The surface that the binder covers is a patch of ribonuclease VapC from Micrococcales, formed mostly by helices and the loops beside them. The sequence shown may be one domain of the protein. VapC proteins are best known as the toxin half of bacterial toxin-antitoxin pairs.

Target, ribonuclease VapC: MTGTVVLDASAALALLIDPGPAGEQVAARLDGATVVAPDLLPYEVTNVLRRHRNAGRLSETEARLALDGLHALSIDLWPHAVLADRVWALGGNLSCYDAAYVALAERLGAVLLTADARIAGAPGVTCPVEVVELDR

Starting binder, an 89-residue minibinder: SEEFKEEFREALLEAFRQAQKETGRFLPFGELREVYKEVEKLSEEELSEEELEEKVDEILEDFKKKGYSSFNRRIFIELVRYVRRLRRR

The predicted pose of the binder on its target:
């Protein structure tokens, strides 16, 4: 598997904290790929890890490990300014957060890797979407 | 104990990097959570070297049943030994 993959926060979290099939699926998909994301990605992941730590679903050490794992990934981060027009155009059907990932995937001719199946069905999305199965 | 936690995390990350290098694969980072939990438990136990090796073998057999394949025995036991030394400082 090669090419460029846009990684969203849900798929990133599966990789970073799910030891089961979802994490394996993401790892296998990213192997050998160029990984890109909007520069929003690190903040989204950090915020979810914060919530998991605060809720007791992750220990402090587990949350810090996941954050270190995020930083160890070689992700090409893209700024809002190059995506903004397309993000705005998608705003009738997607949140700006989801639209950023879609816009980037469309721009690069890349697949969007996400655990959110709703994106795959959203009107106006023109990139291919691969959905990570979180529950088995 | 903040120093211990930082060094423990660093050791886990280095062990994971080594596992990826040896397997030649991009590995599911989430398995490291399970490694962390087991290494932490073993780091606190009073065990002979023989008892440690037996427990490591049991843990890795359980990991295999769960489909976790990131860590081989050598990497896992070296990591445990290192963390046990850190805890004794």

On the target, the patch runs from Ala14 to Asp31 and from Ser59 to Leu73. It offers greasy side chains (Leu15, Leu16, Ile17, Leu30, Leu65), a loop around Pro19, and several charged residues (Glu24, Glu62, Arg64, Asp68). The binder meets it with its first helix (Arg9, Leu12, Leu13), a loop (Phe26, Pro28), its second helix (Phe29 to Lys37) and Tyr68 in a later loop. The structures and the binding effects described here are all computed predictions; none has been measured. Each step changes the current lead, and a variant replaces that lead only if it is predicted to bind better.

The first step is E34F, on the binder's second helix. The predicted outcome of E34F for engagement of the target is a loss, and the starting design remains the current lead. Glu34 lies against the target's Pro19, and Phe34 does the same. The contacts therefore do not explain the decline; an exchange of a charged side chain for a large greasy one may carry a cost they do not show.

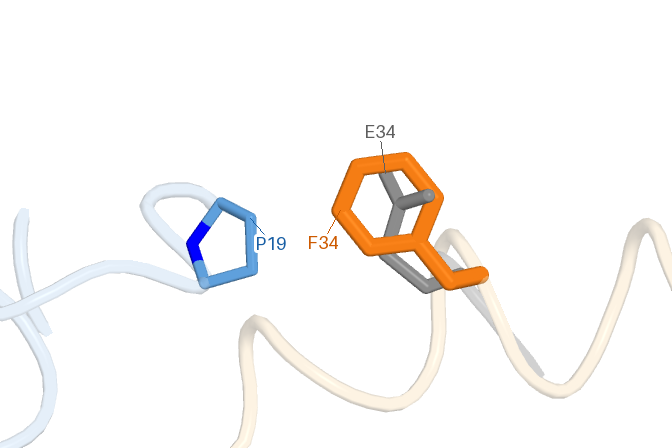
Binder mutation E34F beside target Pro19, with the old side chain in gray, the new one in orange and the target in blue. The close-ups each come from a single predicted structure, whose polar contacts are dashed; the description keeps to bonds found in a majority of the models.

A change is made to the binder's loop: R25K. The predicted outcome for binding is no change, and the lead stays as it is. Arg25 only grazes the target's Glu24 and Asp31, and Lys25 grazes Asp31 alone. Both side chains are positively charged and peripheral, which probably explains why the swap matters so little.

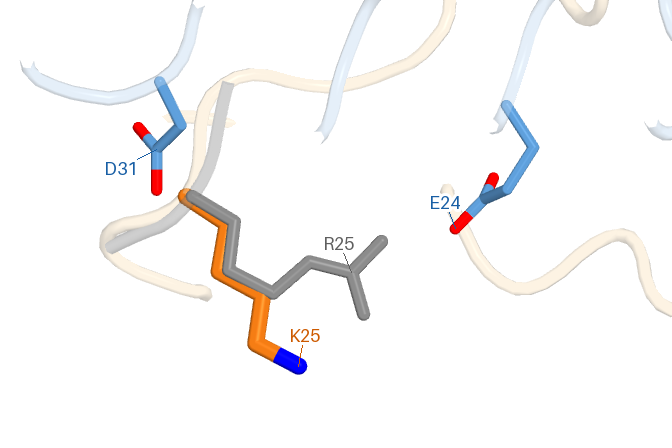
Binder mutation R25K near target residues Glu24 and Asp31.

The next step pairs L12F on the first helix with E31K on the second. On this prediction, L12F and E31K together would make binding much weaker, and the pair is not kept. In the lead, Leu12 rests on the target's Leu65, while Glu31 touches Pro19 and sits near Glu24, a residue of like charge. Lysine should suit Glu24 better on charge alone, but the variant gives no reliable bound arrangement, so its new contacts cannot be read and neither mutation can be singled out.

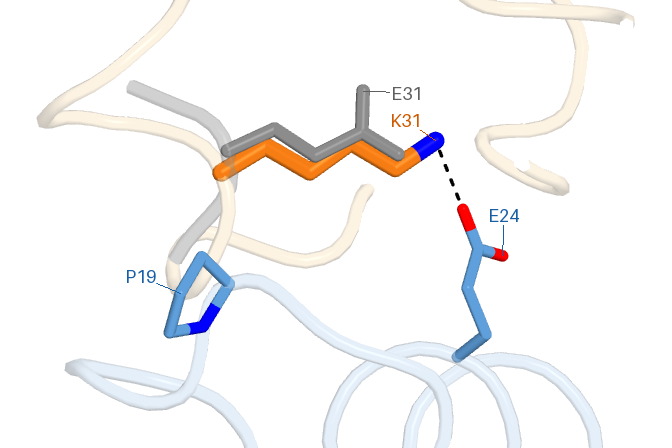
Binder mutation E31K near target residues Pro19 and Glu24.

R9V and F29L are then made together. Versus the current lead, the R9V and F29L variant is probably much the weaker binder, and the lead is unchanged. Arg9 forms a salt bridge with the target's Asp68 and lies along Thr61, Arg64 and Leu65; Val9 keeps only Leu65. Leu29 retains the backbone pairing with Leu15 and the contacts with Leu16 and Gly69, but exchanges Leu65 for Leu73. The lost salt bridge is a likely contributor, though the pair does not separate the two effects.

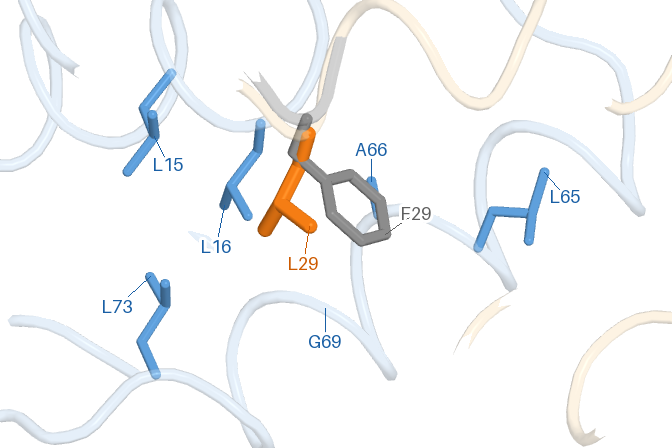
Binder mutation F29L among target residues Leu15, Leu16, Leu65, Gly69 and Leu73.

The following step combines G30F with Y68M. Predicted binding strength for the G30F and Y68M variant seems far lower than for the current lead, which is retained. Gly30 pairs through its backbone with the target's Leu15. Phe30 keeps that pairing and adds contacts with Ile17, Asp18, Pro19 and Gly23, but the binder's Glu31 and Glu34 lose Pro19 and its Arg33 loses Ile17. Met68 has no steady contact, whereas Tyr68 touches Pro19. The bulk of Phe30 may displace its neighbors, but Y68M could also contribute.

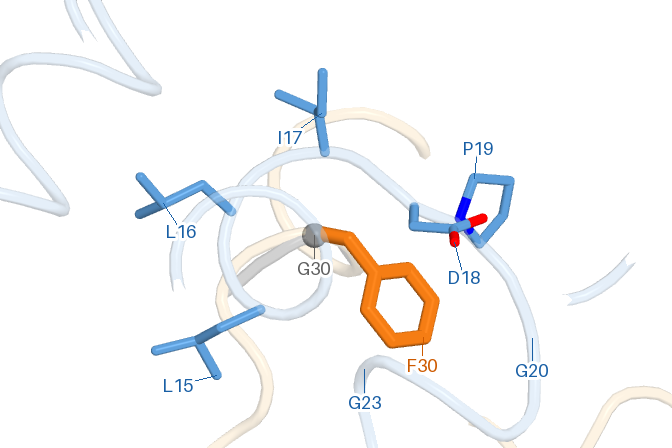
Binder mutation G30F around target residues Leu15, Ile17, Asp18, Pro19 and Gly23.

R9H and E31R come next as a pair. The predicted outcome of R9H with E31R for engagement of the target is a large loss, and neither is carried forward. The lead's Arg9 has its salt bridge to the target's Asp68, and its Glu31 has the contact with Pro19 close to Glu24. No dependable pose emerges for the variant. Histidine is a weaker partner for an acid than arginine, being largely uncharged at neutral pH, which may matter here; the effect of E31R remains hidden.

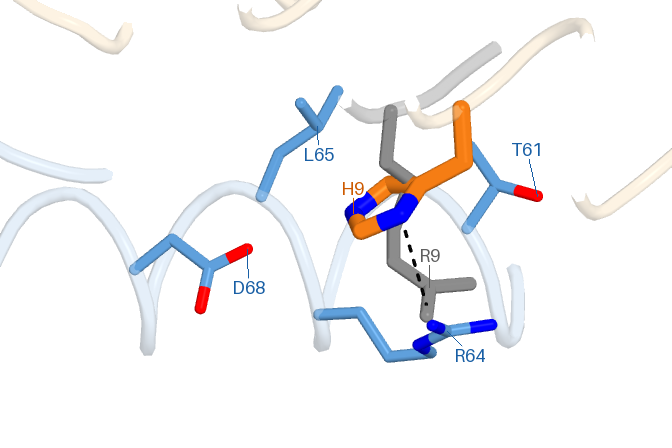
Binder mutation R9H near target residues Thr61, Arg64, Leu65 and Asp68.

Two changes are made to the binder's loops: P28I and Y68M. The predicted outcome for binding is a steep decline, so the lead stands. Pro28 lies against the target's Glu24 and Ala27, and Tyr68 against Pro19. The modelled complex is too uncertain to show what Ile28 and Met68 do instead. Isoleucine offers no polar group to this partly charged surface, but the pairing leaves the blame undivided.

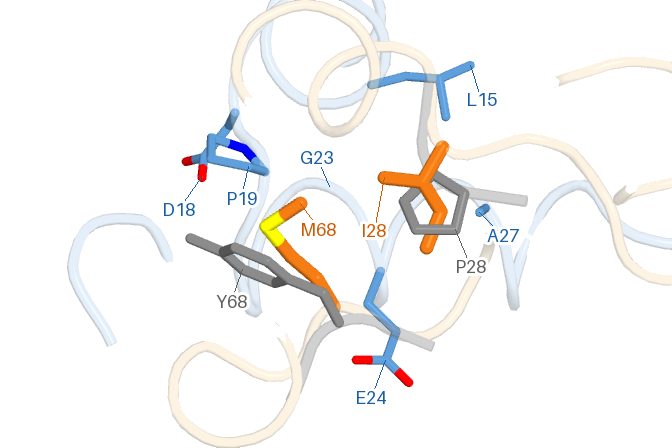
Binder mutations P28I and Y68M near target residues Pro19, Glu24 and Ala27.

Position 28 is next changed alone, by P28N. On this prediction, P28N would make binding stronger, and the variant becomes the current lead. Pro28 makes only packing contacts, with the target's Glu24 and Ala27. Asn28 gives up Ala27 but touches Gly23 and Glu24, and its side chain hydrogen-bonds to the backbone of Asp18 and Pro19. Those new polar contacts are the likely source of the gain.

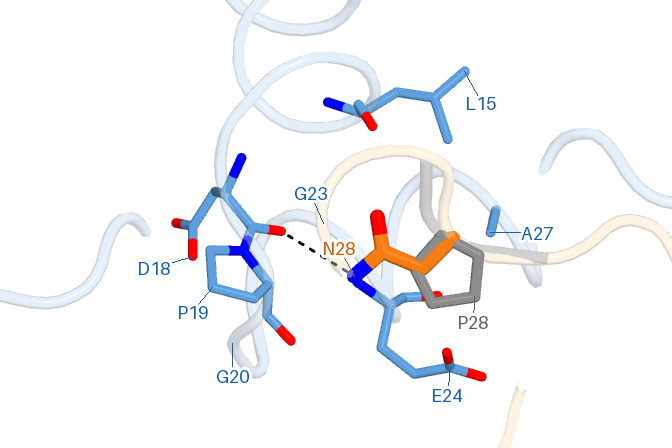
Binder mutation P28N near target residues Asp18, Pro19, Gly23, Glu24 and Ala27.

With Asn28 in place, R9H is made on its own. Versus the current lead, the R9H variant is probably much the weaker binder, and Arg9 is kept. In this lead Arg9 touches the target's Arg64, despite the like charge, and forms a salt bridge with Asp68. The histidine variant has no trustworthy bound structure. The likeliest reason is the loss of a firm positive charge opposite Asp68, and here no second mutation clouds the result.

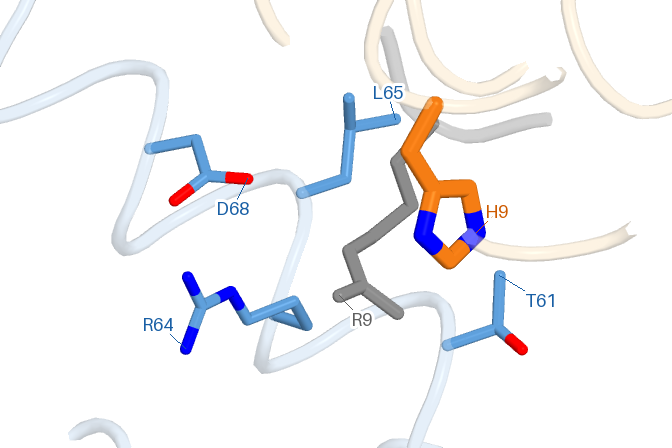
Binder mutation R9H, made alone, near target residues Arg64 and Asp68.

The step that follows is F26L, in the loop before the second helix. Predicted binding strength for the F26L variant seems higher than for the current lead, and Leu26 is carried forward with Asn28. Phe26 sits among the target's Leu15, Ala27, Leu30, Asp31 and Leu73, with its backbone hydrogen-bonded to Asp31. Leu26 keeps all of these except Leu73. The contact list does not account for the gain; perhaps the smaller greasy side chain simply fits this pocket better.

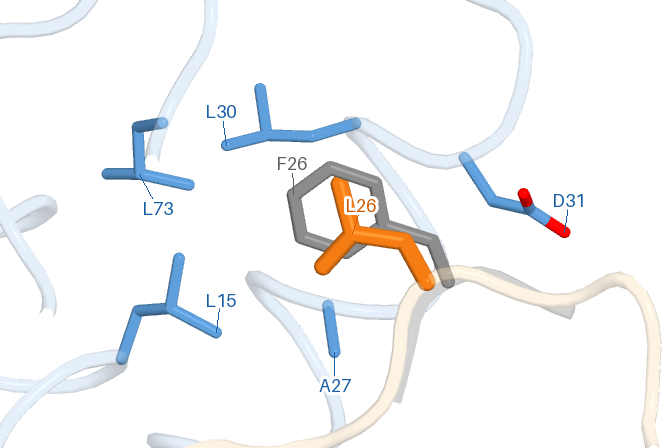
Binder mutation F26L among target residues Leu15, Ala27, Leu30, Asp31 and Leu73.

N28F and Y68M are now introduced together. The predicted outcome of N28F with Y68M for engagement of the target is a large loss, and Asn28 and Tyr68 remain. Phenylalanine cannot supply the side-chain hydrogen bonds that Asn28 makes to the backbone of the target's Asp18 and Pro19, which plausibly hurts. No settled pose is available to test this, and Y68M may share the responsibility.

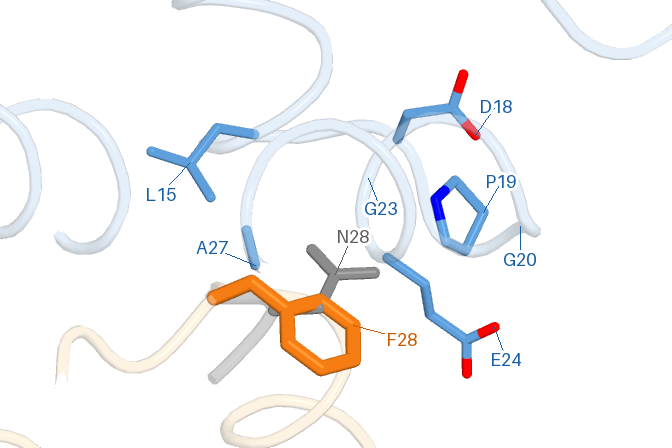
Binder mutation N28F near target residues Asp18, Pro19, Gly23 and Glu24.

A change is made to the binder's second helix: K37R. The predicted outcome for binding is no change, and Lys37 stays. Lysine and arginine each form a salt bridge with the target's Glu62. Since the positive charge is preserved, an even result is unsurprising.

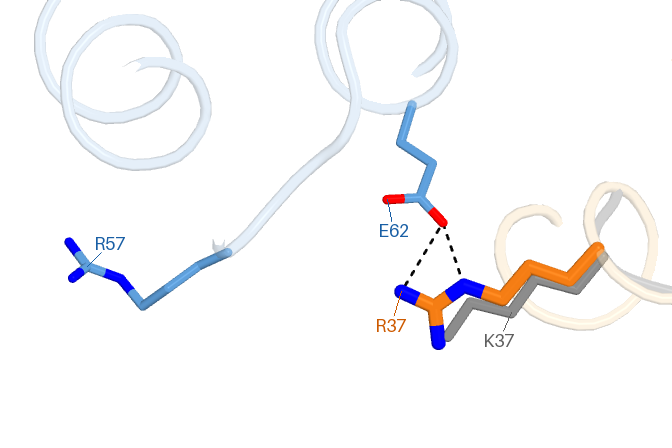
Binder mutation K37R near target residues Arg57 and Glu62.

One helical turn earlier comes R33I. On this prediction, R33I would make binding no different, and the mutation is not adopted. Arg33 has a salt bridge with the target's Glu62, a side-chain hydrogen bond to the backbone of Ile17, and contacts with Ile17 and Leu58. Ile33 gives these up, touching Glu62 and Leu65 instead, and the salt bridge from the binder's Lys37 to Glu62 also disappears. Greasy contact with Leu65 may offset the lost polar ones.

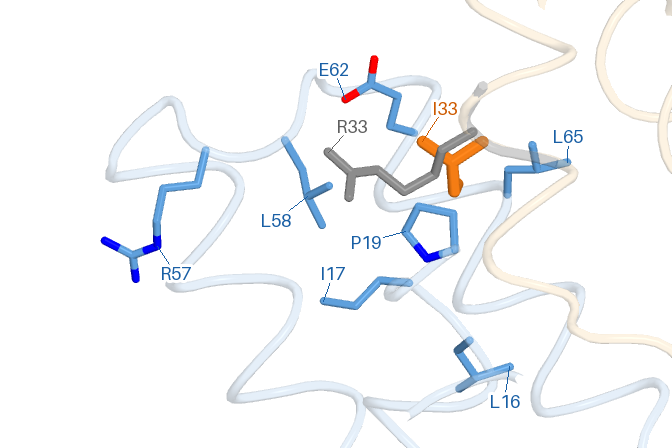
Binder mutation R33I near target residues Ile17, Leu58, Glu62 and Leu65.

F29Y is tried at the start of the second helix. Versus the current lead, the F29Y variant is probably an equally good binder, so Phe29 is retained. Tyr29 keeps the backbone pairing with the target's Leu15 and the contacts with Leu16 and Gly69. It trades Leu65 for Ala72 and Leu73, while contacts shift among the binder's Leu26, Leu32 and Tyr36. The shared aromatic ring probably explains the tolerance.

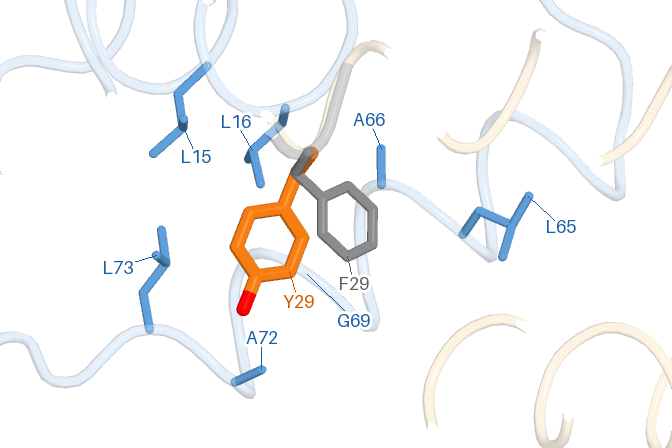
Binder mutation F29Y among target residues Leu15, Leu16, Leu65, Gly69, Ala72 and Leu73.

E31A is now combined with R33I. Predicted binding strength for the E31A and R33I variant seems higher than for the current lead, and both mutations are carried forward. Ala31 scarcely meets the target's Pro19, but it removes a negative charge from beside Glu24. Ile33 again exchanges its polar contacts for Glu62 and Leu65. The binder's Ser69 gains a backbone pairing with Pro19 and a hydrogen bond to Glu24. As R33I alone was neutral, relief of the Glu31 repulsion is a reasonable explanation, although E31A is never tested by itself.

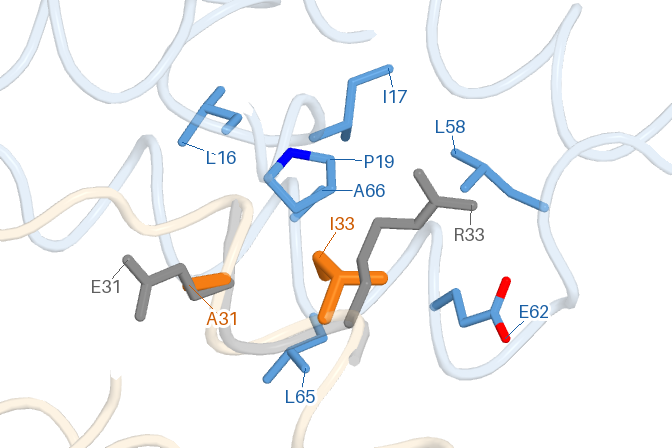
Binder mutations R33I and E31A near target residues Ile17, Pro19, Leu58, Glu62 and Leu65.

On the first helix, the next mutation is R9F. The predicted outcome of R9F for engagement of the target is a large loss, and Arg9 remains. Phe9 still touches the target's Arg64 and gains Leu65 and Asp68, but it cannot form the salt bridge that Arg9 makes with Asp68. Added greasy contact apparently does not repay that missing charge pair.

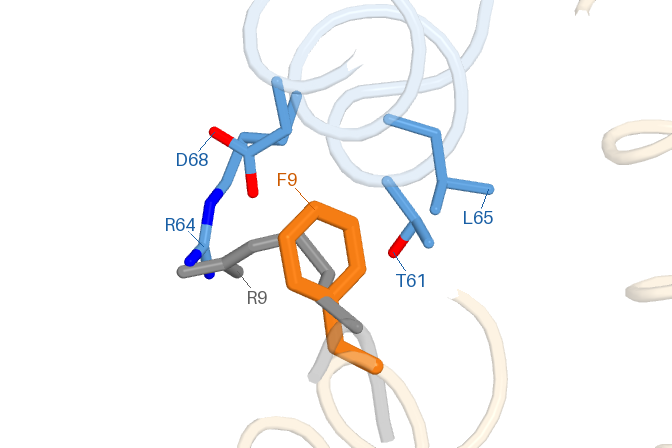
Binder mutation R9F near target residues Thr61, Arg64, Leu65 and Asp68.

A change is made to the binder's later loop: Y68F. The predicted outcome for binding is no change, and Tyr68 stays. Both aromatic side chains rest on the target's Pro19, so the hydroxyl group seems dispensable.

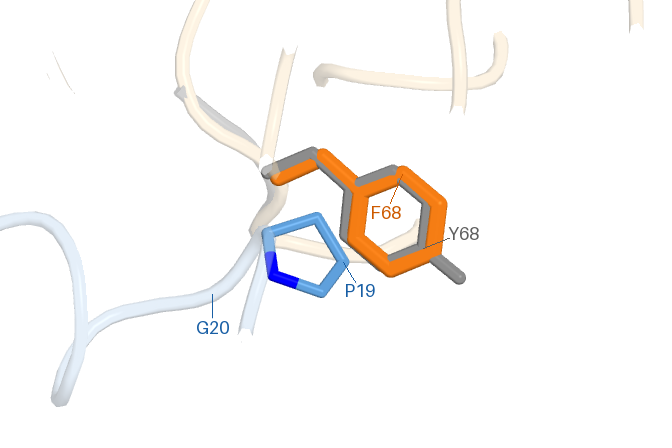
Binder mutation Y68F near target residues Pro19 and Gly20.

K37M follows on the second helix. On this prediction, K37M would make binding weaker, and Lys37 is kept. Lys37 lies against the target's Glu62, which Met37 hardly reaches. Replacing a positive side chain with a neutral one beside an acid is a likely cause. Elsewhere, the binder's Ile33 loses Leu65.

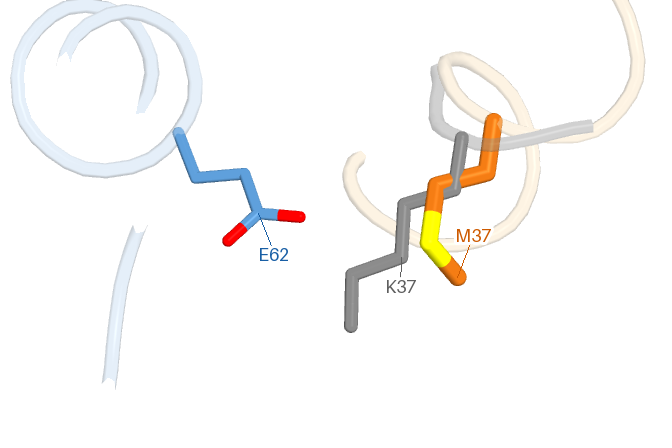
Binder mutation K37M near target residue Glu62.

R25E and F29M are made together. Versus the current lead, the R25E and F29M variant is probably much the weaker binder, and it is set aside. Glu25 grazes the target's Asp31 as Arg25 does, but now with like charge. Met29 keeps the backbone pairing with Leu15 and the contacts with Leu16 and Gly69, yet loses Leu65 and the aromatic ring. Either change could be harmful, and the pair does not tell them apart.

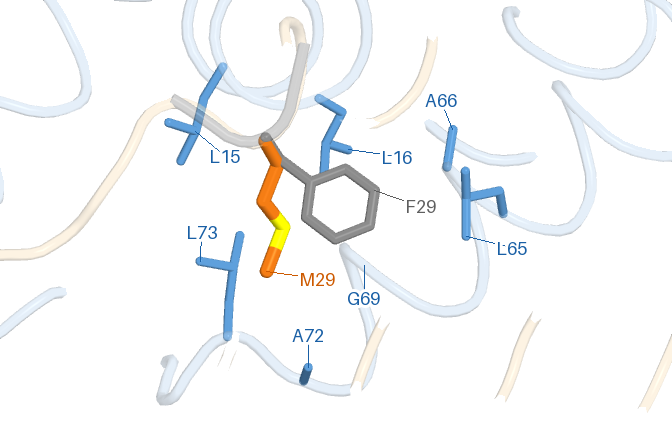
Binder mutation F29M among target residues Leu15, Leu16, Leu65 and Gly69.

The best design overall is therefore the lead carrying F26L, P28N, E31A and R33I, predicted to bind far better than the starting design.

Final binder: SEEFKEEFREALLEAFRQAQKETGRLLNFGALIEVYKEVEKLSEEELSEEELEEKVDEILEDFKKKGYSSFNRRIFIELVRYVRRLRRR

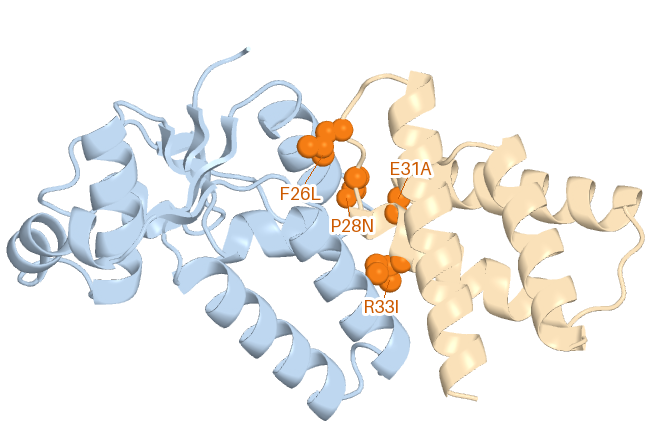
The whole final complex, with the target in pale blue, the binder in pale orange and the side chains that differ from the start as orange spheres.

Taken together, the predictions favor a binder that answers each part of this surface in kind. Opposite the target's Asp68, position 9 needs arginine: histidine and phenylalanine each fail there alone, and valine fails in a pair. Beside Glu62, position 37 favors a positive charge, with lysine and arginine equivalent and methionine worse. Position 33 is more permissive, since isoleucine matches arginine.

Around the target's Leu15 and Leu30, position 26 favors leucine over phenylalanine. Position 29 accepts phenylalanine or tyrosine; leucine and methionine appear only in failing pairs, so the case against them is suggestive. Near Asp18 and Pro19, position 28 favors asparagine, whose side chain can hydrogen-bond to the target's backbone, while isoleucine and phenylalanine are doubtful because each was paired with Y68M. Position 68 suits an aromatic residue, tyrosine or phenylalanine, and methionine there is unproven rather than excluded.

Some cautions follow. Phenylalanine at position 34 is best avoided, and glycine at position 30 is the safer choice, though its replacement was tested only alongside Y68M. Near Glu24, a small neutral residue at position 31 looks preferable to glutamate, but that benefit was seen only together with R33I. Lysine and arginine at position 31 were never tested apart from other mutations, so they remain open questions.